Reshaping a nanobody against a rotifer LysM protein

A surface that mixes charged side chains, small alanines and exposed backbone poses an awkward problem: a binder must displace water from its polar groups, replace the lost hydrogen bonds and still fit closely. Here that surface belongs to a LysM domain-containing protein from bdelloid rotifers, and the binder is a nanobody. Every structure and outcome below is a computed prediction, with no experiment behind it.

The target sequence is: MSQYVVKAGDNLWDIAEKLLGDGHRHEEIQRINNLTSADIRPGQILMIPGQGHGATNHVTTSHSNISHGNTSISKDEFDTALTSNNYPVQHRKYDYFIQSIDDASIATKSEAAMYLATLLHESSGLRVTKENPNSESNRAYGTYIGRGYIQLSSEANYRAASHDLGEDYVTYPDSVSQDPHAWNVSAWYWKNQVHQHVKNGFTATVTHGIRPLEPHIHERKIIYGNVCKAFHVHQQQ

The starting nanobody is: DVQLQESGGGLVQAGGSLRLSCAASGSLASMDNKGWWRQAPGKEREFVARISSSGEIDLADSVKGRFTISIDSAENTLALQMNRLKPEDTAVYYCFAIDNNMYWGQGTQVTVSS

The predicted pose of the binder on its target:
């Protein structure tokens, strides 16, 4: 952890984007510094990684327009992301996806592409929301096999999601495989466990946030590349 | 991160017994699930046994009646007692444990000669 002296014109979002690689991580800066608001002043000392980085590494104004269901990711872009990966169009899931971006505090198209690519891979195009309980790989999890678009697994994760979302997924785990819970849990998991790795690129996001020993990283990268093309964003390694 | 280390593997004649042990850097009793996988050369990983934090046990059909899984909370070890071993049981055996993530050991070789 290091110190950064706030400069004229700074805001927490831009500082987090420059120093942490993702403006969403401004919440981490607020937590570490015990800030009750995003207001900062020149000369204020913030505890954060890095110091004095003046370069912006952000994509243009298009990522600043990513917001709750507005203009940043169109229905056509969402549909193309599915069809370019040979998945059928999911007519009733676009609004859920846009809401889940907001719920996950995803503010860039680049991160939204990583998020959707991950969900497409985990759920076979937003279609398969429950793992086979009898498969060899899933027997290790007992009752709490992968469910939802993010394939939430383990009792510990089900309990944490239940607590944070005000649900009883421990008693009713199949709820996680149904909308809107499948979306709510996906956004929750991404925000709390995955988002912090996004600054390090797609491979690191998958291996540190989703699956440490991912045997299918190449397949995930193909899906991610197709989603990036559909969203008109640059693919990060 | 939880570190897991298997021991107790080796060469045994068919019909014999082995006891595998898995030591952990964190409390096994509090993990949601812990158990054993195995992988024979050229084959995919195969589930062997699981025990939950509440003591619920699941055994693969191929090992039921021959293998027993248990936890020694005082020594913080997971054990797999393997009886009436067959050549088909030859594999690298991996201990696993699950909380928010799944952790694996480096594995121990079990070789059953005919």
């Amino acid at each position: 952890m290091s110190q950064y002296v706030v400069k004229a014109g700074d805001n927490l979002w831009d500082i987090a984007e420059k120093l942490l690689g993702d403006g969403h991580r401004h919440e981490e800066i607020q937590r570490i510094n015990n800030l009750t608001s995003a207001d900062i002043r020149p000369g204020q000392i913030l505890m954060i990684p890095g110091q004095g980085h003046g370069a912006t590494n952000h994509v243009t104004t298009s990522h600043s327009n990513i917001s709750h269901g507005n203009t940043s990711i169109s229905k056509d872009e969402f549909d193309t992301a599915l069809t370019s990966n040979n998945y059928p169009v999911q007519h009733r899931k676009y609004d859920y996806f846009i809401q889940s971006i907001d719920d996950a505090s995803i503010a860039t198209k680049s991160e939204a592409a990583m998020y959707l690519a991950t969900l497409l891979h985990e759920s076979s195009g937003l279609r398969v929301t429950k793992e086979n309980p009898n498969s060899e790989s899933n027997r290790a999890y007992g009752t709490y096999i992968g469910r939802g678009y993010i394939q939430l697994s383990s009792e510990a994760n089900y309990r944490a999601a239940s607590h944070d979302l005000g649900e009883d997924y421990v008693t009713y785990p199949d709820s996680v495989s149904q909308d809107p819970h499948a979306w709510n849990v996906s956004a929750w998991y991404w925000k709390n466990q995955v988002h912090q790795h996004v600054k390090n690129g797609f491979t690191a996001t998958v291996t540190h946030g989703i699956r440490p020993l991912e045997p299918h990283i190449h397949e995930r990268k193909i899906i991610y590349g197709n989603v990036c093309k559909a969203f008109h964003v640059h693919q990060q390694q | 991160d939880v570190q897991l280390q298997e021991s107790g593997g080796g060469l045994v004649q068919a019909g014999g017994s082995l006891r595998l042990s898995c030591a952990a850097s964190g409390s096994l009793a509090s993990m949601d699930n812990k158990g054993w996988w195995r992988q024979a050369p050229g084959k995919e990983r195969e589930f062997v046994a699981r025990i939950s934090s509440s003591g619920e046990i699941d055994l693969a059909d191929s090992v039921k009646g021959r293998f027993t899984i248990s936890i020694d909370s005082a020594e913080n070890t997971l054990a797999l007692q393997m009886n009436r071993l067959k050549p088909e049981d030859t594999a690298v055996y991996y201990c696993f444990a699950i909380d928010n993530n799944m952790y694996w050991g480096q594995g121990t070789q079990v070789t059953v000669s005919s």

Residues are numbered sequentially along each chain, without an antibody numbering scheme. Each mutant is made from, and compared with, the template, meaning the best design so far.

Asp32Thr with Phe96Gly likely gives a poorer binder than the template. In the binder's first recognition loop, CDR1, Asp32 hydrogen-bonds to the backbone of target Glu155 and Ala156, while Phe96 in CDR3 rests on target Ala140. The mutant cannot be placed reliably on the target. Glycine removes the ring and may leave a cavity, but either swap could be responsible.

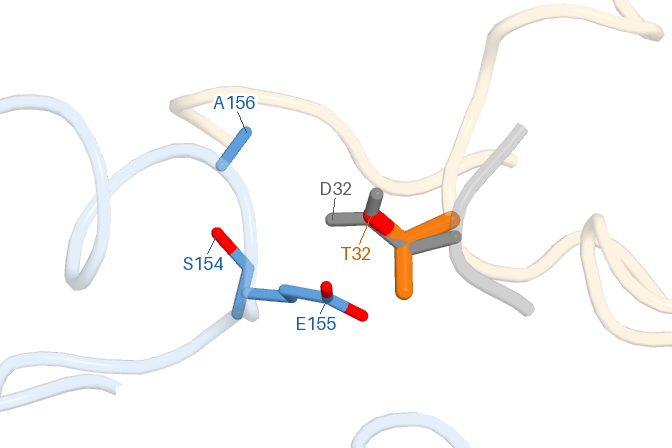
Asp32Thr beside target Ser154, Glu155 and Ala156, with the old side chain gray, the new one orange and target residues blue. Dashes in these pictures mark polar contacts in a single prediction; some don't hold up in repeat predictions, and the text doesn't count them.

In the Asn33Leu and Leu59Lys mutant, the predicted interaction is weakened. Binder Asn33 normally hydrogen-bonds to the backbone of target Tyr141, and binder Leu59 uses its own backbone to bond to target Arg139. The new binding geometry is uncertain, but a leucine side chain cannot supply asparagine's hydrogen bond.

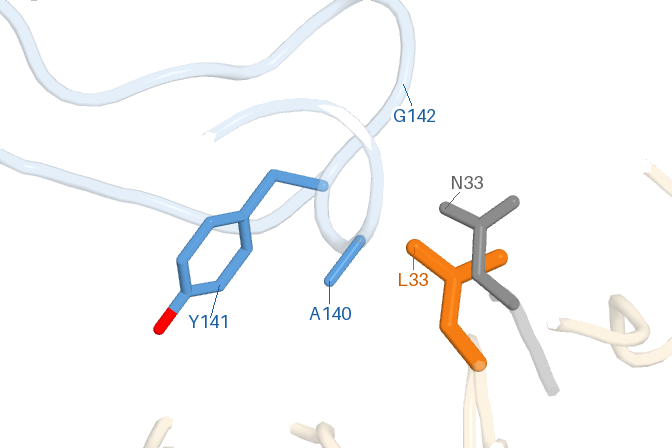
Binder Asn33Leu near target Ala140, Tyr141 and Gly142.

Asn33Asp alone behaves as a compromised binder in the modelling, with no dependable placement. Aspartate keeps asparagine's shape but exchanges a hydrogen-bond donor for a negative charge, which suggests that the backbone at target Tyr141 prefers the neutral amide.

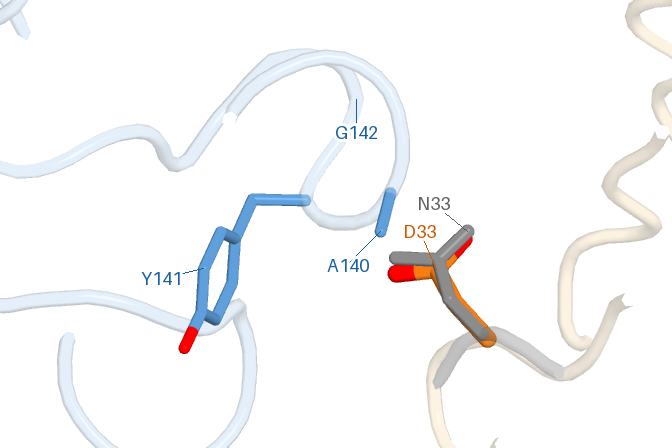
Binder Asn33Asp near target Ala140, Tyr141 and Gly142.

If Asp32Asn and Met102Leu are made, binding is likely to be comparable. Binder Asn32 keeps the bond to the backbone of target Ala156 and no longer puts a negative charge near target Glu155, but loses the bond to that residue's backbone. Binder Leu102 only grazes target Tyr141, where methionine lay against it, and binder Asn100 loses its backbone bond to target Asn157. Gains and losses may cancel, and the template stays.

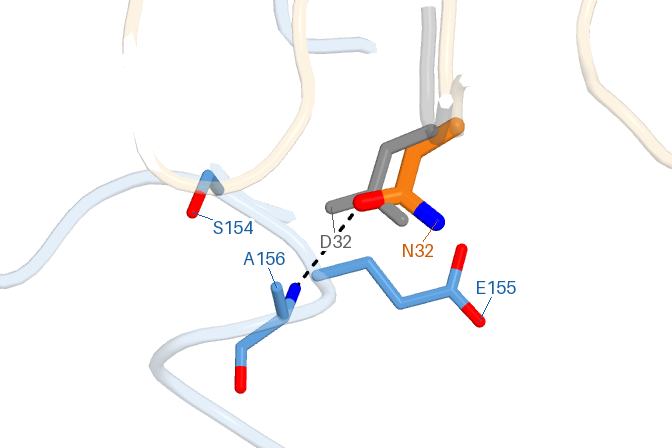
Asp32Asn beside target Ser154, Glu155 and Ala156.

The Leu59His mutant shows essentially unchanged predicted binding and is not kept. This CDR2 position bonds to target Arg139 through its backbone, which histidine offers just as leucine does.

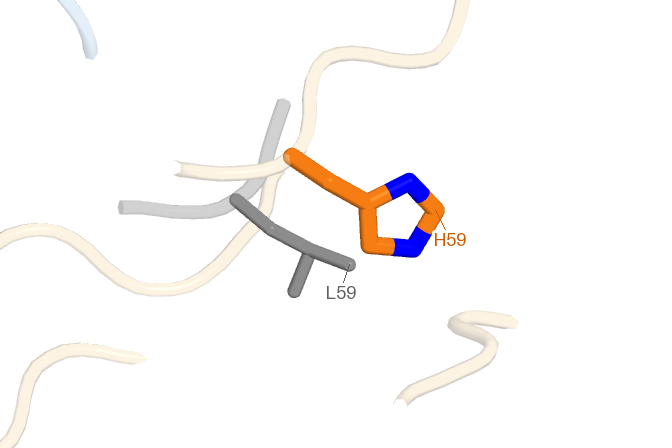
Leu59His, with no target residue near enough to be drawn.

Asp99Glu with Asn100Asp likely makes a poorer binder than the template. The original CDR3 residues bond through their backbones to target Ser154 and Asn157, respectively. Those bonds do not explain why the side chains matter, and the mutant yields no trustworthy complex to inspect.

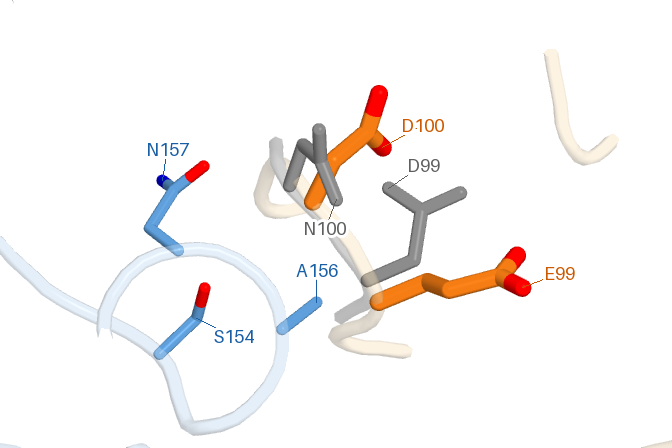
Asp99Glu and Asn100Asp near target Ser154, Ala156 and Asn157.

With Arg50Ile and Asp58Glu, the interaction is expected to weaken. In the template's CDR2, Arg50 bonds to the backbone of target Arg139 and leans on target Ala140, while Asp58 forms a salt bridge with that same Arg139. The mutant's position is unresolved. Isoleucine cannot make the side-chain hydrogen bond, and the longer glutamate may misalign the bridge, but their effects cannot be separated.

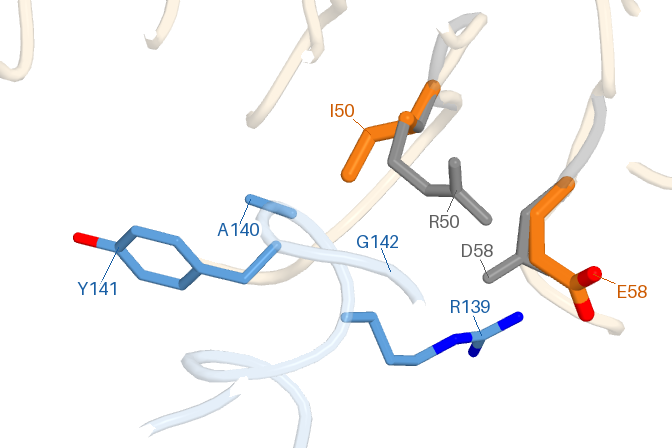
Arg50Ile and Asp58Glu laid onto the template's pose, by target Arg139 through Gly142.

Asn33Phe is predicted to behave as a compromised binder, again without a reliable placement. Its bulky ring cannot replace the hydrogen bond to the backbone of target Tyr141. Leucine, aspartate and phenylalanine all lack a side-chain donor, a plausible common cause.

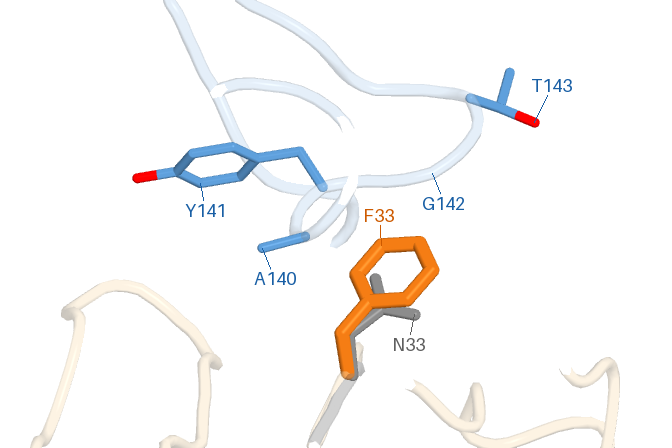
Binder Asn33Phe laid onto the template's pose, by target Ala140 through Thr143.

If Asp99Tyr is made, binding is likely to be better. Tyrosine keeps the backbone bond to target Ser154 and adds packing against target Ala156, whose methyl group probably suits an aromatic ring better than a carboxylate. Elsewhere, binder Arg50 gains contact with target Gly142, and binder Arg45 no longer sits near the similarly charged target Arg211. This mutant becomes the template.

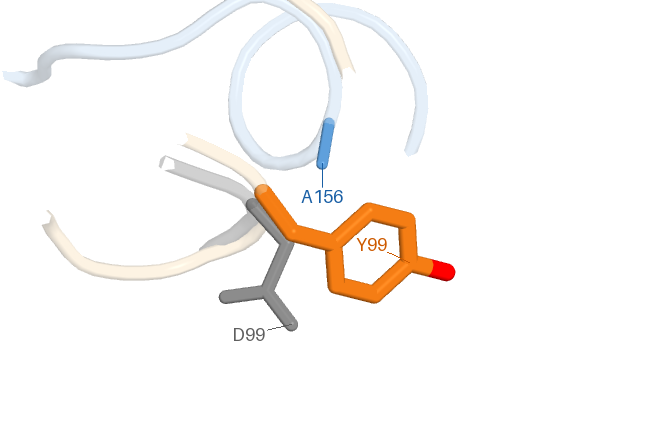
Asp99Tyr beside target Ala156.

The Asn33Leu and Asp58Ser mutant shows greatly reduced predicted binding and has no credible bound arrangement. It gives up the side chains that bond to the backbone of target Tyr141 and pair with the charge of target Arg139. Losing both polar anchors may explain the size of the drop.

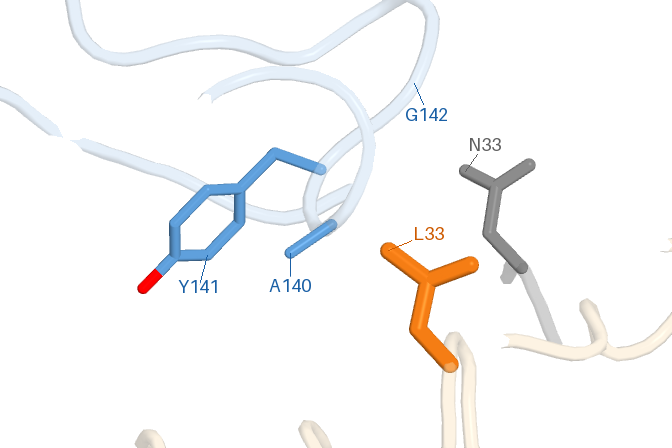
Binder Asn33Leu alongside target Ala140, Tyr141 and Gly142.

Leu28Ile with Ser53Arg likely gives a far better binder than the template. Binder position 28 makes no lasting target contact before or after. In CDR2, Ser53 only brushes target Glu155, whereas the long arginine reaches the backbone of the target's Asn33 and Asn34 and hydrogen-bonds there, despite the nearby positive charge of target Arg159. Binder Asp32 trades its bond to the target Glu155 backbone for a salt bridge with Arg159, and binder Tyr99 gains bonds to Arg159 and the backbone of target Asn33. The contacts point toward Arg53, although neither swap is tested alone. Both enter the template.

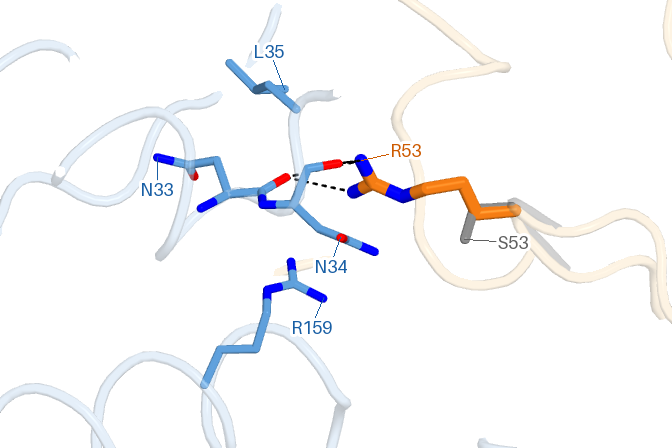
Ser53Arg near target Asn33, Asn34, Leu35 and Arg159, with the old binder laid onto the new pose.

In the Ser30Arg and Tyr103Phe mutant, the modelled interaction is greatly weakened. In the template, binder Ser30 sits against target Gln44 and binder Tyr103 against target Ile45, both on a target strand. Neither replacement holds a steady contact, and the nanobody shifts, losing its Val2 and Ser27 contacts with that strand and the Arg53 bond to target Asn33. Arginine's bulk or the missing tyrosine hydroxyl could be to blame.

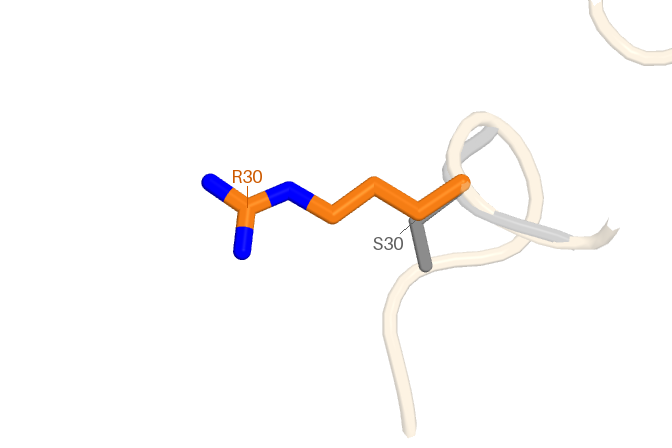
Ser30Arg with the old binder laid onto the new pose and no target residue near enough to be drawn.

The Leu59Gln and Met102Trp mutant behaves as a compromised binder in the prediction. Binder Gln59 retains the backbone bond to target Arg139. Binder Trp102 touches target Ala140 and Tyr141 and hydrogen-bonds to the latter, but the nanobody's framework Trp37 loses contact with Ala140. The larger ring may be displacing a useful neighbor, so added contacts need not mean a better design.

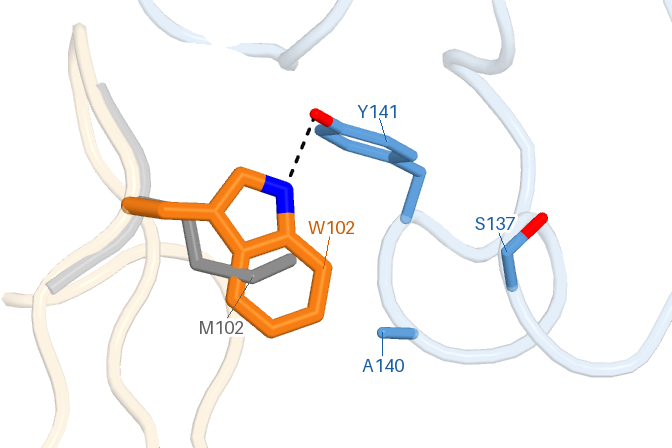
Met102Trp near target Ser137, Ala140 and Tyr141.

If Tyr99Asn is made, binding is likely to be far poorer. By now, binder Tyr99 lies against target Asn33, Ile45 and Ala156 and hydrogen-bonds to target Asn33 and Arg159. Asparagine keeps only the backbone bond to target Ser154, and binder Asp32 loses its salt bridge. New contacts, including a bridge from binder Arg53 to target Glu155, apparently cannot compensate. This single swap argues that tyrosine's side chain matters.

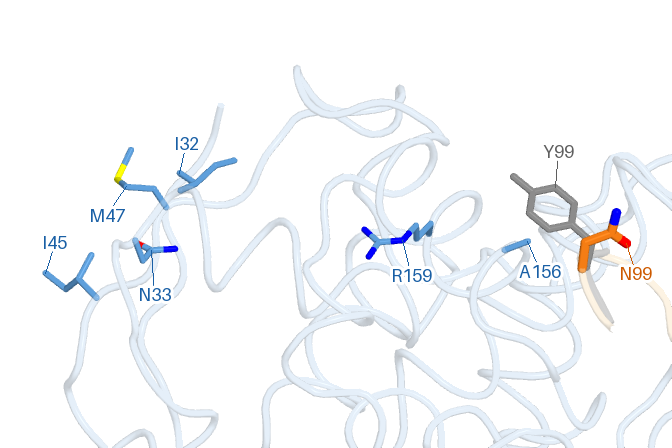
Tyr99Asn among target Ile32, Asn33, Ile45, Met47, Ala156 and Arg159.

The Asn100Phe and Asn101Arg mutant shows improved predicted binding. Binder Phe100 gives up a hydrogen bond to target Gln3 but spreads its packing from target Met47 to Gln3, Ala156 and Asn157, keeping its backbone bond to Asn157. Binder position 101 goes from no steady contact to a glancing one with target Pro212. A ring spanning the target's strands and helix is the likelier explanation, though the swaps are not separated. Both are kept.

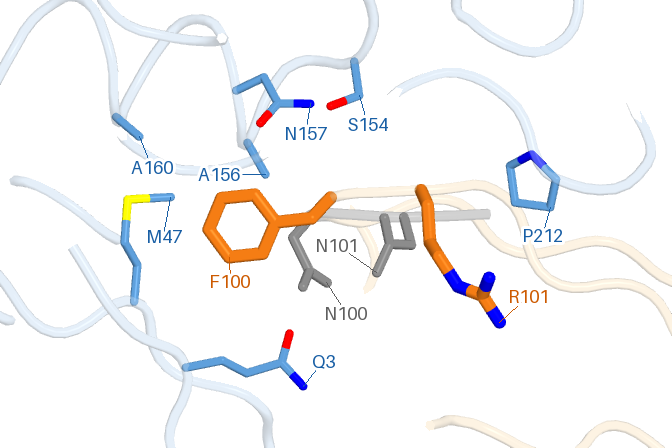
Asn100Phe and Asn101Arg with target residues including Gln3, Met47, Ala156, Asn157 and Pro212.

The best design overall carries Leu28Ile, Ser53Arg, Asp99Tyr, Asn100Phe and Asn101Arg. It is predicted to bind far better than the starting nanobody, with a confidently modelled interface.

Its sequence is: DVQLQESGGGLVQAGGSLRLSCAASGSIASMDNKGWWRQAPGKEREFVARISRSGEIDLADSVKGRFTISIDSAENTLALQMNRLKPEDTAVYYCFAIYFRMYWGQGTQVTVSS

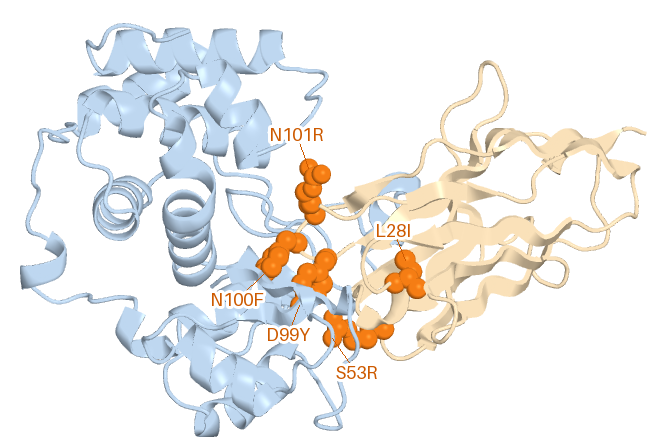
The final complex, with the target pale blue, the binder pale orange and side chains that differ from the start as orange spheres.

For this target, the predictions favor a polar grip on the stretch from Arg139 to Tyr141: a neutral amide at binder position 33 and, on the evidence of paired swaps, arginine at 50 and aspartate at 58. Binder Trp37, Phe96, Ile98 and Met102 supply the surrounding packing. Between the target's Ala156 helix and its strands, they favor aromatic CDR3 residues, with a hydrogen-bonding tyrosine at 99 and probably phenylalanine at 100. A long donor such as arginine at binder position 53 appears useful for reaching exposed backbone, while position 59, which works through its own backbone, accepts histidine.

The predictions disfavor acidic or hydrophobic replacements for binder Asn33 and small polar residues at 99. With less certainty, because the swaps come in pairs, they also disfavor removing the ring at 96, putting an acid at 100, enlarging 102, or disturbing binder Ser30 and Tyr103 near the target's strand.